# A nanobody against SepF

The target is SepF, a bacterial cell division protein, here from Oscillospiraceae; the sequence may represent one domain of it. The binding site spans helices, strands and their adjoining loops, mixing nonpolar side chains with several arginines and aspartates.

Target sequence: MDRQMYSAASSDNMRPRIVICAPDRLEQTEDIVDQLQSGSSVLLNLGTSRRDIARRLLDFIAGVAYHNDNQVRRVAPSAYLILPYDAEVEADGYDDRYCG

Starting nanobody: EVQLVESGGGLVQPGGSLRLSCAASGRTISRLSVAWFRQAPGQEREFVAGISMVEDEPLYADSVRGRFTNSRDNSKNTLYLQMNSLRAEDTAVYYCAASFRFDLDGKLREEDMHYWGQGTLVTVSS

The two are predicted to dock like this:
């Protein structure tokens, strides 16, 4: 987590933080919650977890996102982008599925 | 607290049309999975149409696909169900439901709904 959690796309002192998480165990939810509580965006990749674990992870994260008023978007069959309540999201032609 | 209020039910002849509305308050419906369910007398409540909070496209039960159109107006915080080509078997109490939950398979399940409206009766009779 520590080497990859700081993939920032912005400049200056107002650098947004996007953390890519690929959990496959329920105890990894604490780290994800910490990132969301700190105001980071999370790209949640459930593609490598068992389906029963992925469902339980989503249920837990959905409750957290509800509490935080996060935006949640499916960006691939097993991947979700969890964003702050006021984030602006724009899909472009880079990814065919979200060209708007 | 999220509240849902349905309207638009009534009596209509076969082949006719109705539009149901579900006005939401307490939370923006773009932050919720929202759906219509229906229950005919003596039947279990069944999914009709809905929109998951994590998707842009509506989902439909096979029995209504092509005849019903589900849509969301975020500026009015309202979910709509346009019902065309109505049939006698569409007679039911229609319920609006919402949840902050979403599932990997994209289904909108009755047991996952956190909020329910009072229901509005649709009767299709010749």
């Amino acid at each position: 987590m520590d080497r990859q959690m700081y993939s920032a796309a912005s400049s200056d002192n107002m650098r947004p933080r996007i953390v890519i998480c690929a959990p496959d165990r329920l105890e990894q939810t604490e780290d994800i919650v910490d990132q969301l509580q700190s105001g980071s965006s999370v790209l949640l990749n459930l593609g490598t977890s068992r389906r029963d674990i992925a469902r339980r992870l989503l249920d837990f994260i959905a409750g957290v996102a509800y509490h935080n008023d996060n935006q949640v978007r499916r960006v691939a069959p097993s991947a979700y982008l969890i964003l702050p309540y006021d984030a602006e999201v724009e899909a472009d032609g880079y990814d065919d599925r979200y060209c708007g | 607290e999220v509240q849902l209020v349905e309207s638009g039910g009534g009596l209509v002849q076969p082949g006719g049309s109705l539009r149901l509305s579900c006005a939401a308050s307490g939370r923006t419906i773009s932050r919720l999975s929202v759906a219509w369910f229906r229950q005919a007398p003596g039947q279990e409540r069944e999914f009709v149409a809905g929109i998951s909070m994590v998707e842009d496209e509506p989902l439909y039960a096979d029995s209504v696909r092509g005849r019903f159109t589900n849509s969301r107006d975020n500026s009015k915080n309202t979910l709509y169900l346009q019902m065309n080509s109505l049939r006698a078997e569409d007679t039911a109490v229609y319920y609006c439901a919402a949840s902050f939950r979403f599932d990997l398979d994209g289904k909108l399940r009755e047991e996952d709904m956190h909020y329910w409206g009072q229901g509005t009766l649709v009767t299709v009779s010749s």

Numbering runs sequentially along each chain, not by an antibody scheme. All structures and binding effects here are model predictions, so experiments might show something different. Each mutant is made from, and compared with, the best design so far.

## CDR2, its neighbors and the target's strands

Q: What happens with lysine in place of the binder's Met53, in CDR2?

A: The mutant ranks lower and is dropped. Methionine rests against the target's Val72, whereas the lysine mutant has no reliable modelled pose. A positive charge may be unwelcome near this valine and the target's Arg73.

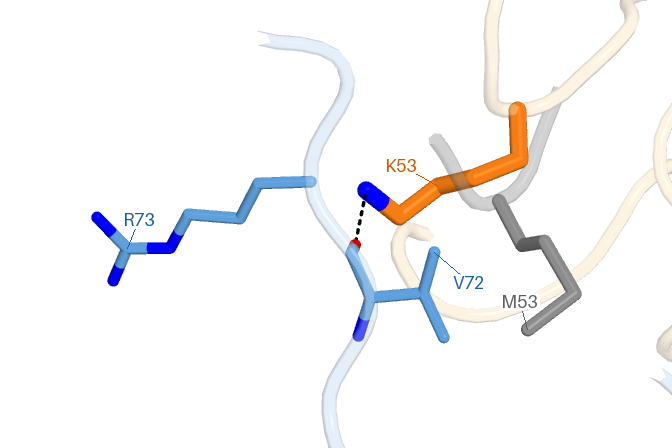
Lysine (orange) in place of Met53 (gray), with the target's Val72 and Arg73 (blue). Throughout, dashed lines are the polar contacts of just the one model drawn; the text counts only contacts that most of the models share.

Q: How does aspartate fare in place of Glu55, also in CDR2?

A: It is predicted to boost binding and is carried forward. Glutamate both lies against the target's Arg74 and forms a salt bridge with it; aspartate retains just the bridge. The shorter acid may make that pairing with less loss of flexibility.

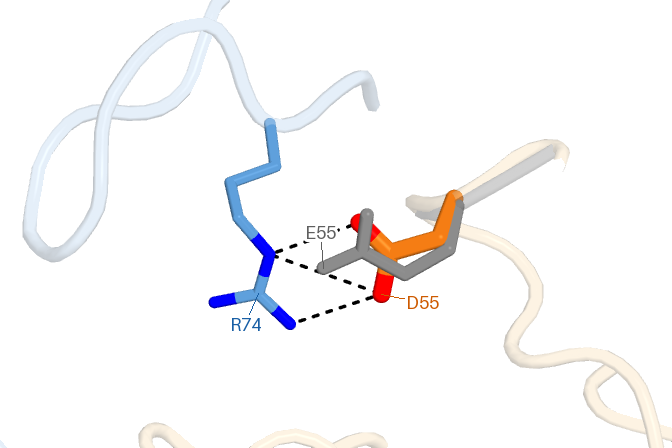
Aspartate in place of Glu55, with the target's Arg74.

Q: What about leucine in place of Ile29, in CDR1?

A: The ranking is essentially unchanged, so isoleucine stays. Neither side chain makes steady contact with the target, which probably explains the indifference.

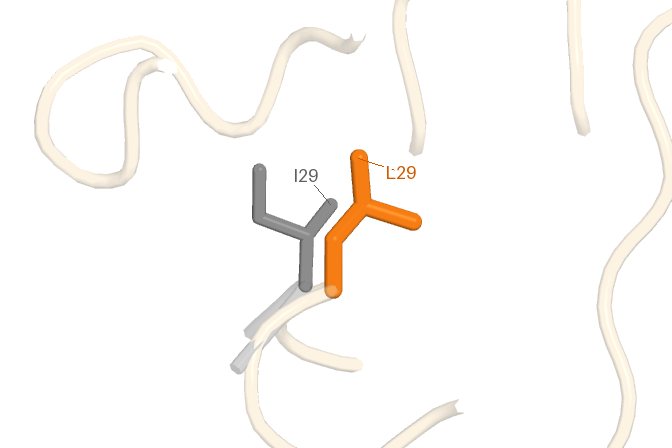
Leucine in place of Ile29, with no target residue near enough to draw.

Q: What follows from glycine in place of Asp56 in CDR2, plus asparagine in place of Leu104 in CDR3?

A: The mutant ranks about level and is not kept. Asp56 only grazes the target in this design, so glycine gives up little. Leu104 lies against the target's Ala54, Arg55, Leu58 and Tyr80. Asparagine keeps the Leu58 contact and a backbone hydrogen bond to Arg74, and adds a hydrogen bond to Arg55, perhaps offsetting the lost packing.

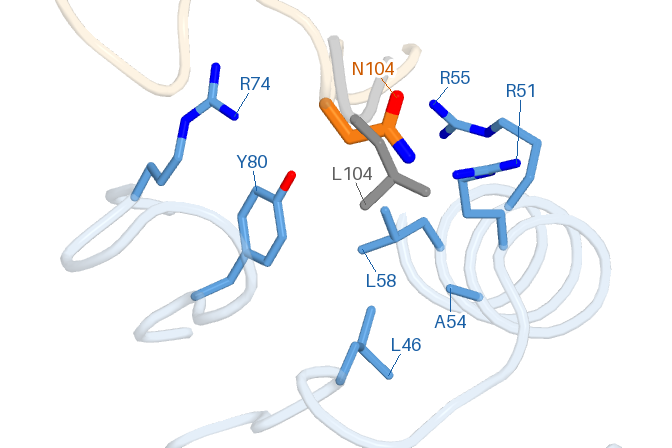
Asparagine in place of Leu104, with target residues including Ala54, Arg55, Leu58, Arg74 and Tyr80.

Q: What does isoleucine do in place of Val54, in CDR2?

A: It is expected to hurt, and valine stays. Both touch the target's Val72, Arg73, Arg74 and Tyr80 and pair backbone to backbone with Arg74. However, the binder's Phe102 loses contact with Tyr80, so the extra carbon may disturb neighboring packing.

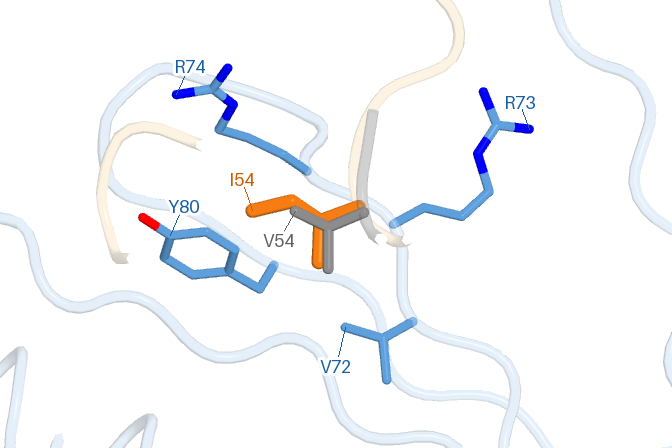
Isoleucine in place of Val54, with the target's Val72, Arg73, Arg74 and Tyr80.

Q: What comes of asparagine in place of Ser33 in CDR1, with proline in place of Met53?

A: The calculation favors the pair, and both are carried forward. Position 33 has no steady target contact before or after, and proline only brushes the target's Val72, where methionine packed. Elsewhere, the binder's Leu32 gains contact with the target's Tyr66, Phe100 with Gly63, and Arg31 with the Asn70 backbone, while contacts with Tyr80 recede. The loops may settle differently, but neither replacement can be credited alone.

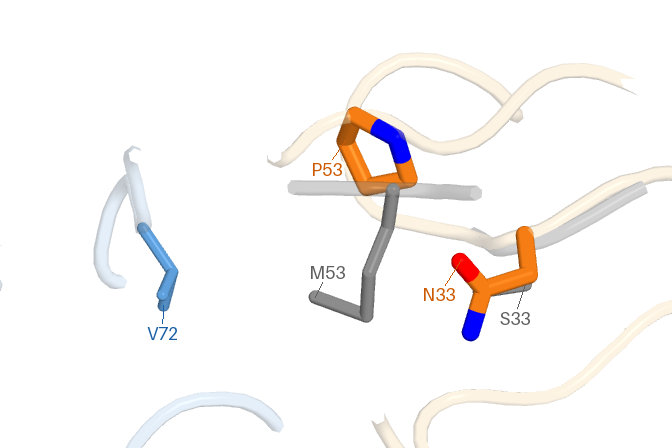
Asparagine in place of Ser33 and proline in place of Met53, with the target's Val72.

Q: How does threonine compare in place of the binder's Asp55?

A: This replacement is predicted to diminish binding and is discarded. The salt bridge to the target's Arg74 gives way to a glancing contact. Since glutamate also forms that bridge, the negative charge appears to be what threonine lacks.

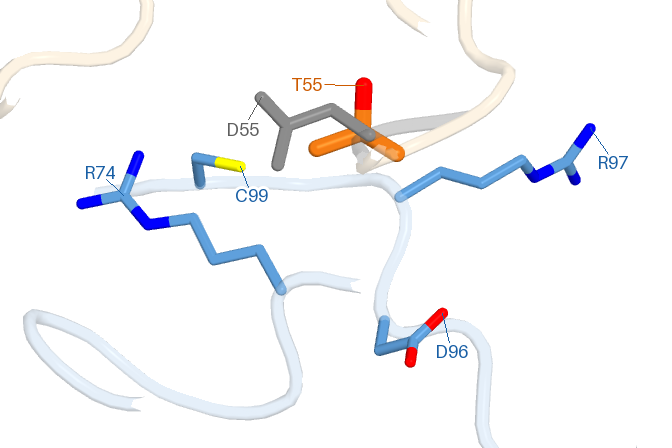
Threonine in place of Asp55, with the target's Arg74, Asp96, Arg97 and Cys99.

Q: What is the effect of tryptophan in place of Pro53 and serine in place of Val54, both in CDR2?

A: The mutant ranks far lower, and neither is kept. Tryptophan reaches the target's Ala65, Tyr66 and Val72, and serine preserves valine's contacts. Yet the binder's Asp55 loses its bridge to Arg74, Leu32 leaves Tyr66, and Leu104 leaves Leu58. The bulky ring may displace its neighbors, though serine could share the blame.

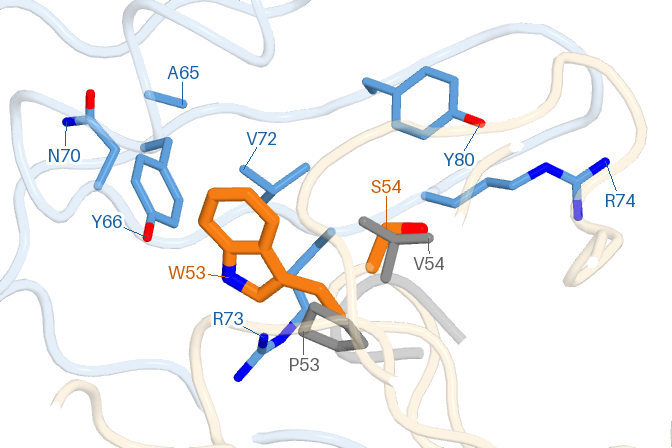
Tryptophan in place of Pro53 and serine in place of Val54, with target residues including Ala65, Tyr66, Val72 and Arg74.

## CDR1 and the later part of CDR3

Q: What happens in CDR1 with threonine in place of Arg27 and proline in place of Leu32?

A: The pair is disfavored by the calculation and set aside. Both original residues lean on the target's Tyr66, and arginine also hydrogen-bonds to its backbone; neither newcomer holds a steady contact. The binder's Arg31 shifts to the Tyr66 backbone, abandoning those of Asp69, Asn70 and Tyr85. CDR1 seems to lose its footing, through either replacement or both.

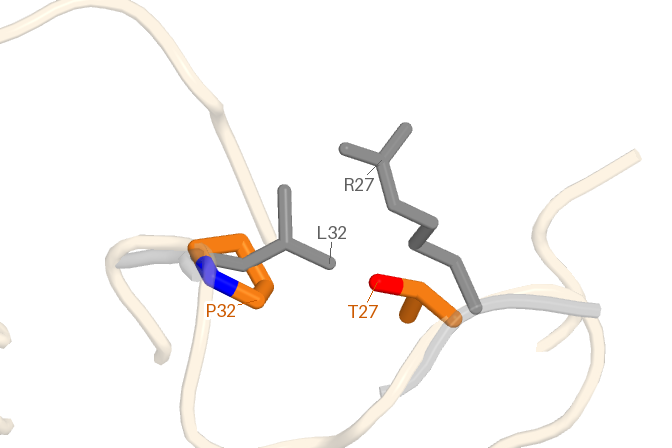
Threonine in place of Arg27 and proline in place of Leu32, with the old binder laid onto the new pose and no target residue near enough to draw.

Q: How about arginine in place of Gly106, in CDR3?

A: It makes little predicted difference, so glycine remains. Glycine hardly reaches the target's Arg74, while arginine lies against it but brings like charges together. The added contact and the repulsion may cancel.

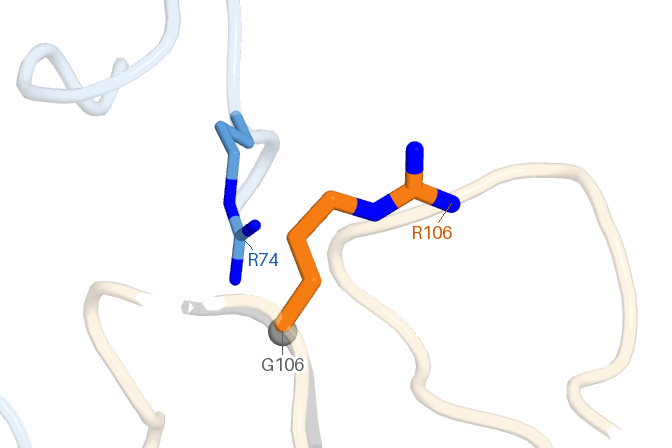
Arginine in place of Gly106, with the target's Arg74.

Q: What results from asparagine in place of His114, in CDR3?

A: The mutant ranks higher and becomes the best design so far. Neither residue steadily touches the target. The backbone of the binder's Asp103 gains a hydrogen bond to the target's Tyr80, while Leu104 loses contact with Leu58. These shifts do not clearly explain the gain, which may come from loop shape.

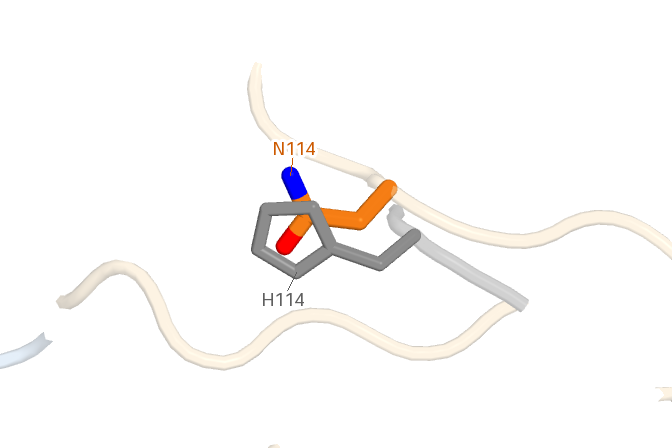
Asparagine in place of His114, with no target residue near enough to draw.

Q: How does the binder fare with glycine in place of Arg27 and tyrosine in place of Asp105, in CDR3?

A: Together they are expected to hurt greatly, and both are rejected. Arg27 packs and hydrogen-bonds with the target's Tyr66, and Asp105 forms a salt bridge with Arg51. The mutant has no dependable pose, perhaps because two separate anchors go at once; their shares cannot be told apart.

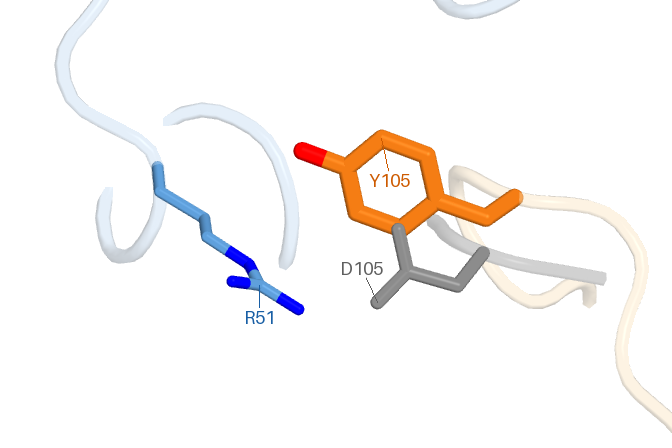
Tyrosine in place of Asp105, with the target's Arg51.

Q: What about leucine in place of the binder's Arg27, on its own?

A: Binding is predicted to diminish, so arginine stays. Leucine only skims the target's Tyr66 and cannot supply arginine's side-chain hydrogen bonds, although the backbone of the binder's Thr28 picks one up. Reach and hydrogen-bond donors both seem to matter here.

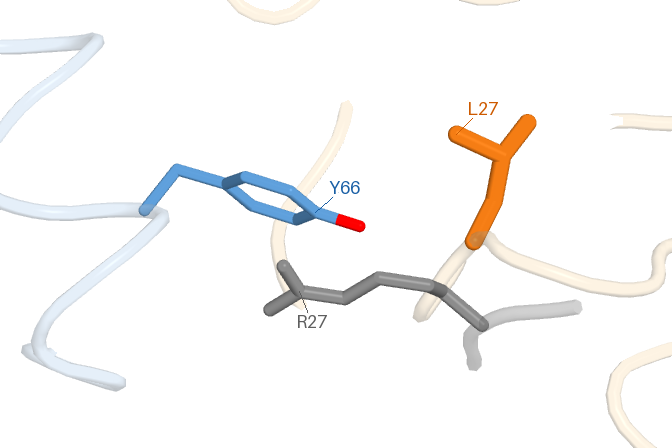
Leucine in place of Arg27, with the target's Tyr66.

## The helical surface and the adjoining loop

Q: What does aspartate do in place of the binder's Leu104?

A: The calculation strongly disfavors it, and leucine is retained. Leucine packs against the target's Arg51, Ala54 and Arg55; aspartate scarcely meets the arginines and forms no salt bridge. Neutral asparagine was tolerated in the earlier double mutant, so the trouble may be placing a charge on this partly nonpolar patch, between the binder's Asp103 and Asp105.

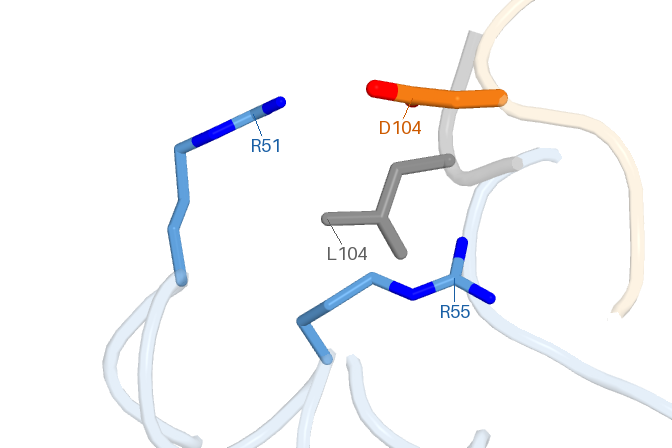
Aspartate in place of Leu104, with the target's Arg51 and Arg55 and the old binder laid onto the new pose.

Q: How does leucine perform in place of Phe102, in CDR3?

A: It ranks lower and is not adopted. Phenylalanine spans the target's helical Leu58 and Ala62 and the strand's Val72, whereas leucine misses Val72. The binder's Arg27 also loses its packing on Tyr66. The larger ring probably helps seat the whole binder.

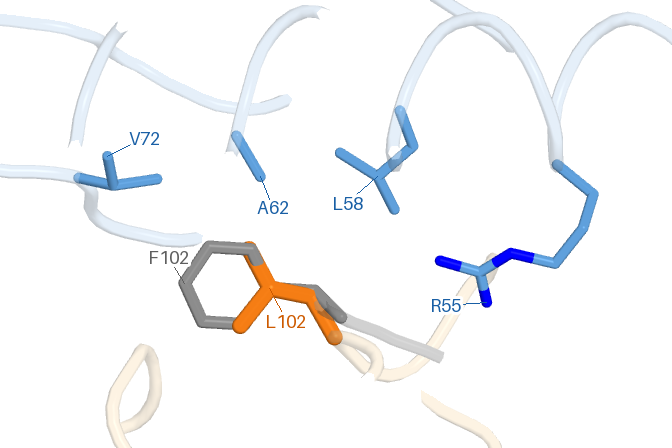
Leucine in place of Phe102, with the target's Arg55, Leu58, Ala62 and Val72.

Q: What is the outcome of proline in place of Arg31, in CDR1?

A: This is expected to hurt, and arginine is kept. It forms a salt bridge with the target's Asp69 and a hydrogen bond to that residue's backbone, while proline makes no lasting contact. The binder's Asp56 also loses its bridge to Arg73. Lost charge pairing is a likely cause, though proline may also bend the loop.

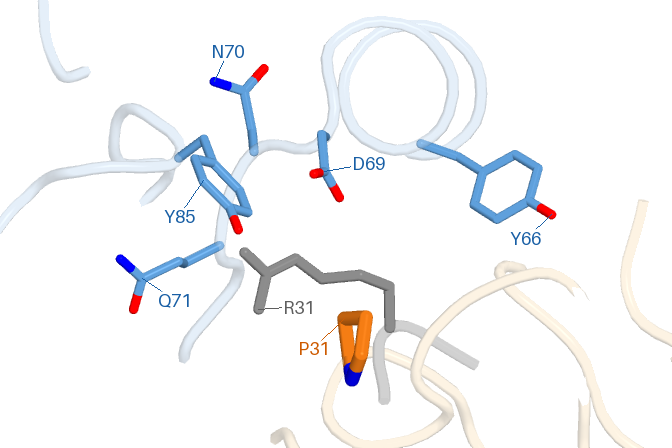
Proline in place of Arg31, with the target's Tyr66, Asp69, Asn70, Gln71 and Tyr85.

## The whole interface

The best design overall carries asparagine in place of Ser33, proline in place of Met53, aspartate in place of Glu55 and asparagine in place of His114. It ranks far higher than the start, and its interface is predicted with confidence.

Final nanobody: EVQLVESGGGLVQPGGSLRLSCAASGRTISRLNVAWFRQAPGQEREFVAGISPVDDEPLYADSVRGRFTNSRDNSKNTLYLQMNSLRAEDTAVYYCAASFRFDLDGKLREEDMNYWGQGTLVTVSS

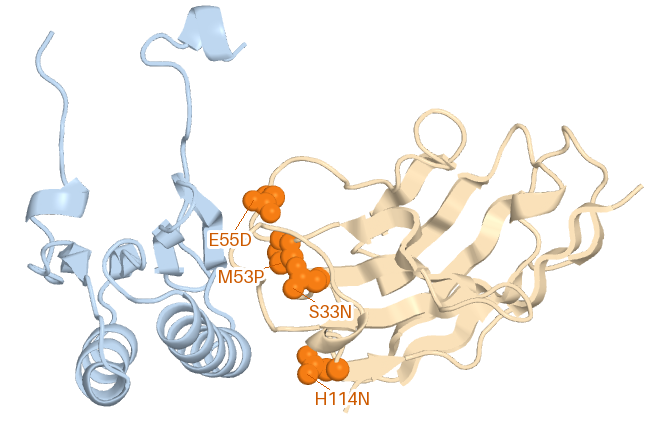
The final complex, with the target pale blue, the binder pale orange and side chains that differ from the start as orange spheres.

The predictions favor a nonpolar center ringed by charge pairs. The binder's Phe102 supplies a ring across the target's Leu58, Ala62 and Val72, Leu104 an uncharged side chain against Ala54 and the flanking arginines, and Val54 a compact fit along the strand. In CDR1, they favor arginines at 27 and 31, facing the target's Tyr66 and Asp69. In CDR2, they favor a short acid at 55, facing Arg74. The binder's Asp56, Asp105, Asp112 and Arg101 also pair with the target's Arg73, Arg51, Arg55 and Asp59 respectively, but none is tested alone.

The calculations argue against lysine and possibly great bulk at binder position 53, isoleucine at 54, a smaller side chain at 102, aspartate at 104, and removing either CDR1 arginine. They favor the combination of Asn33 and Pro53, and separately Asn114, although these residues make little or no contact with the target.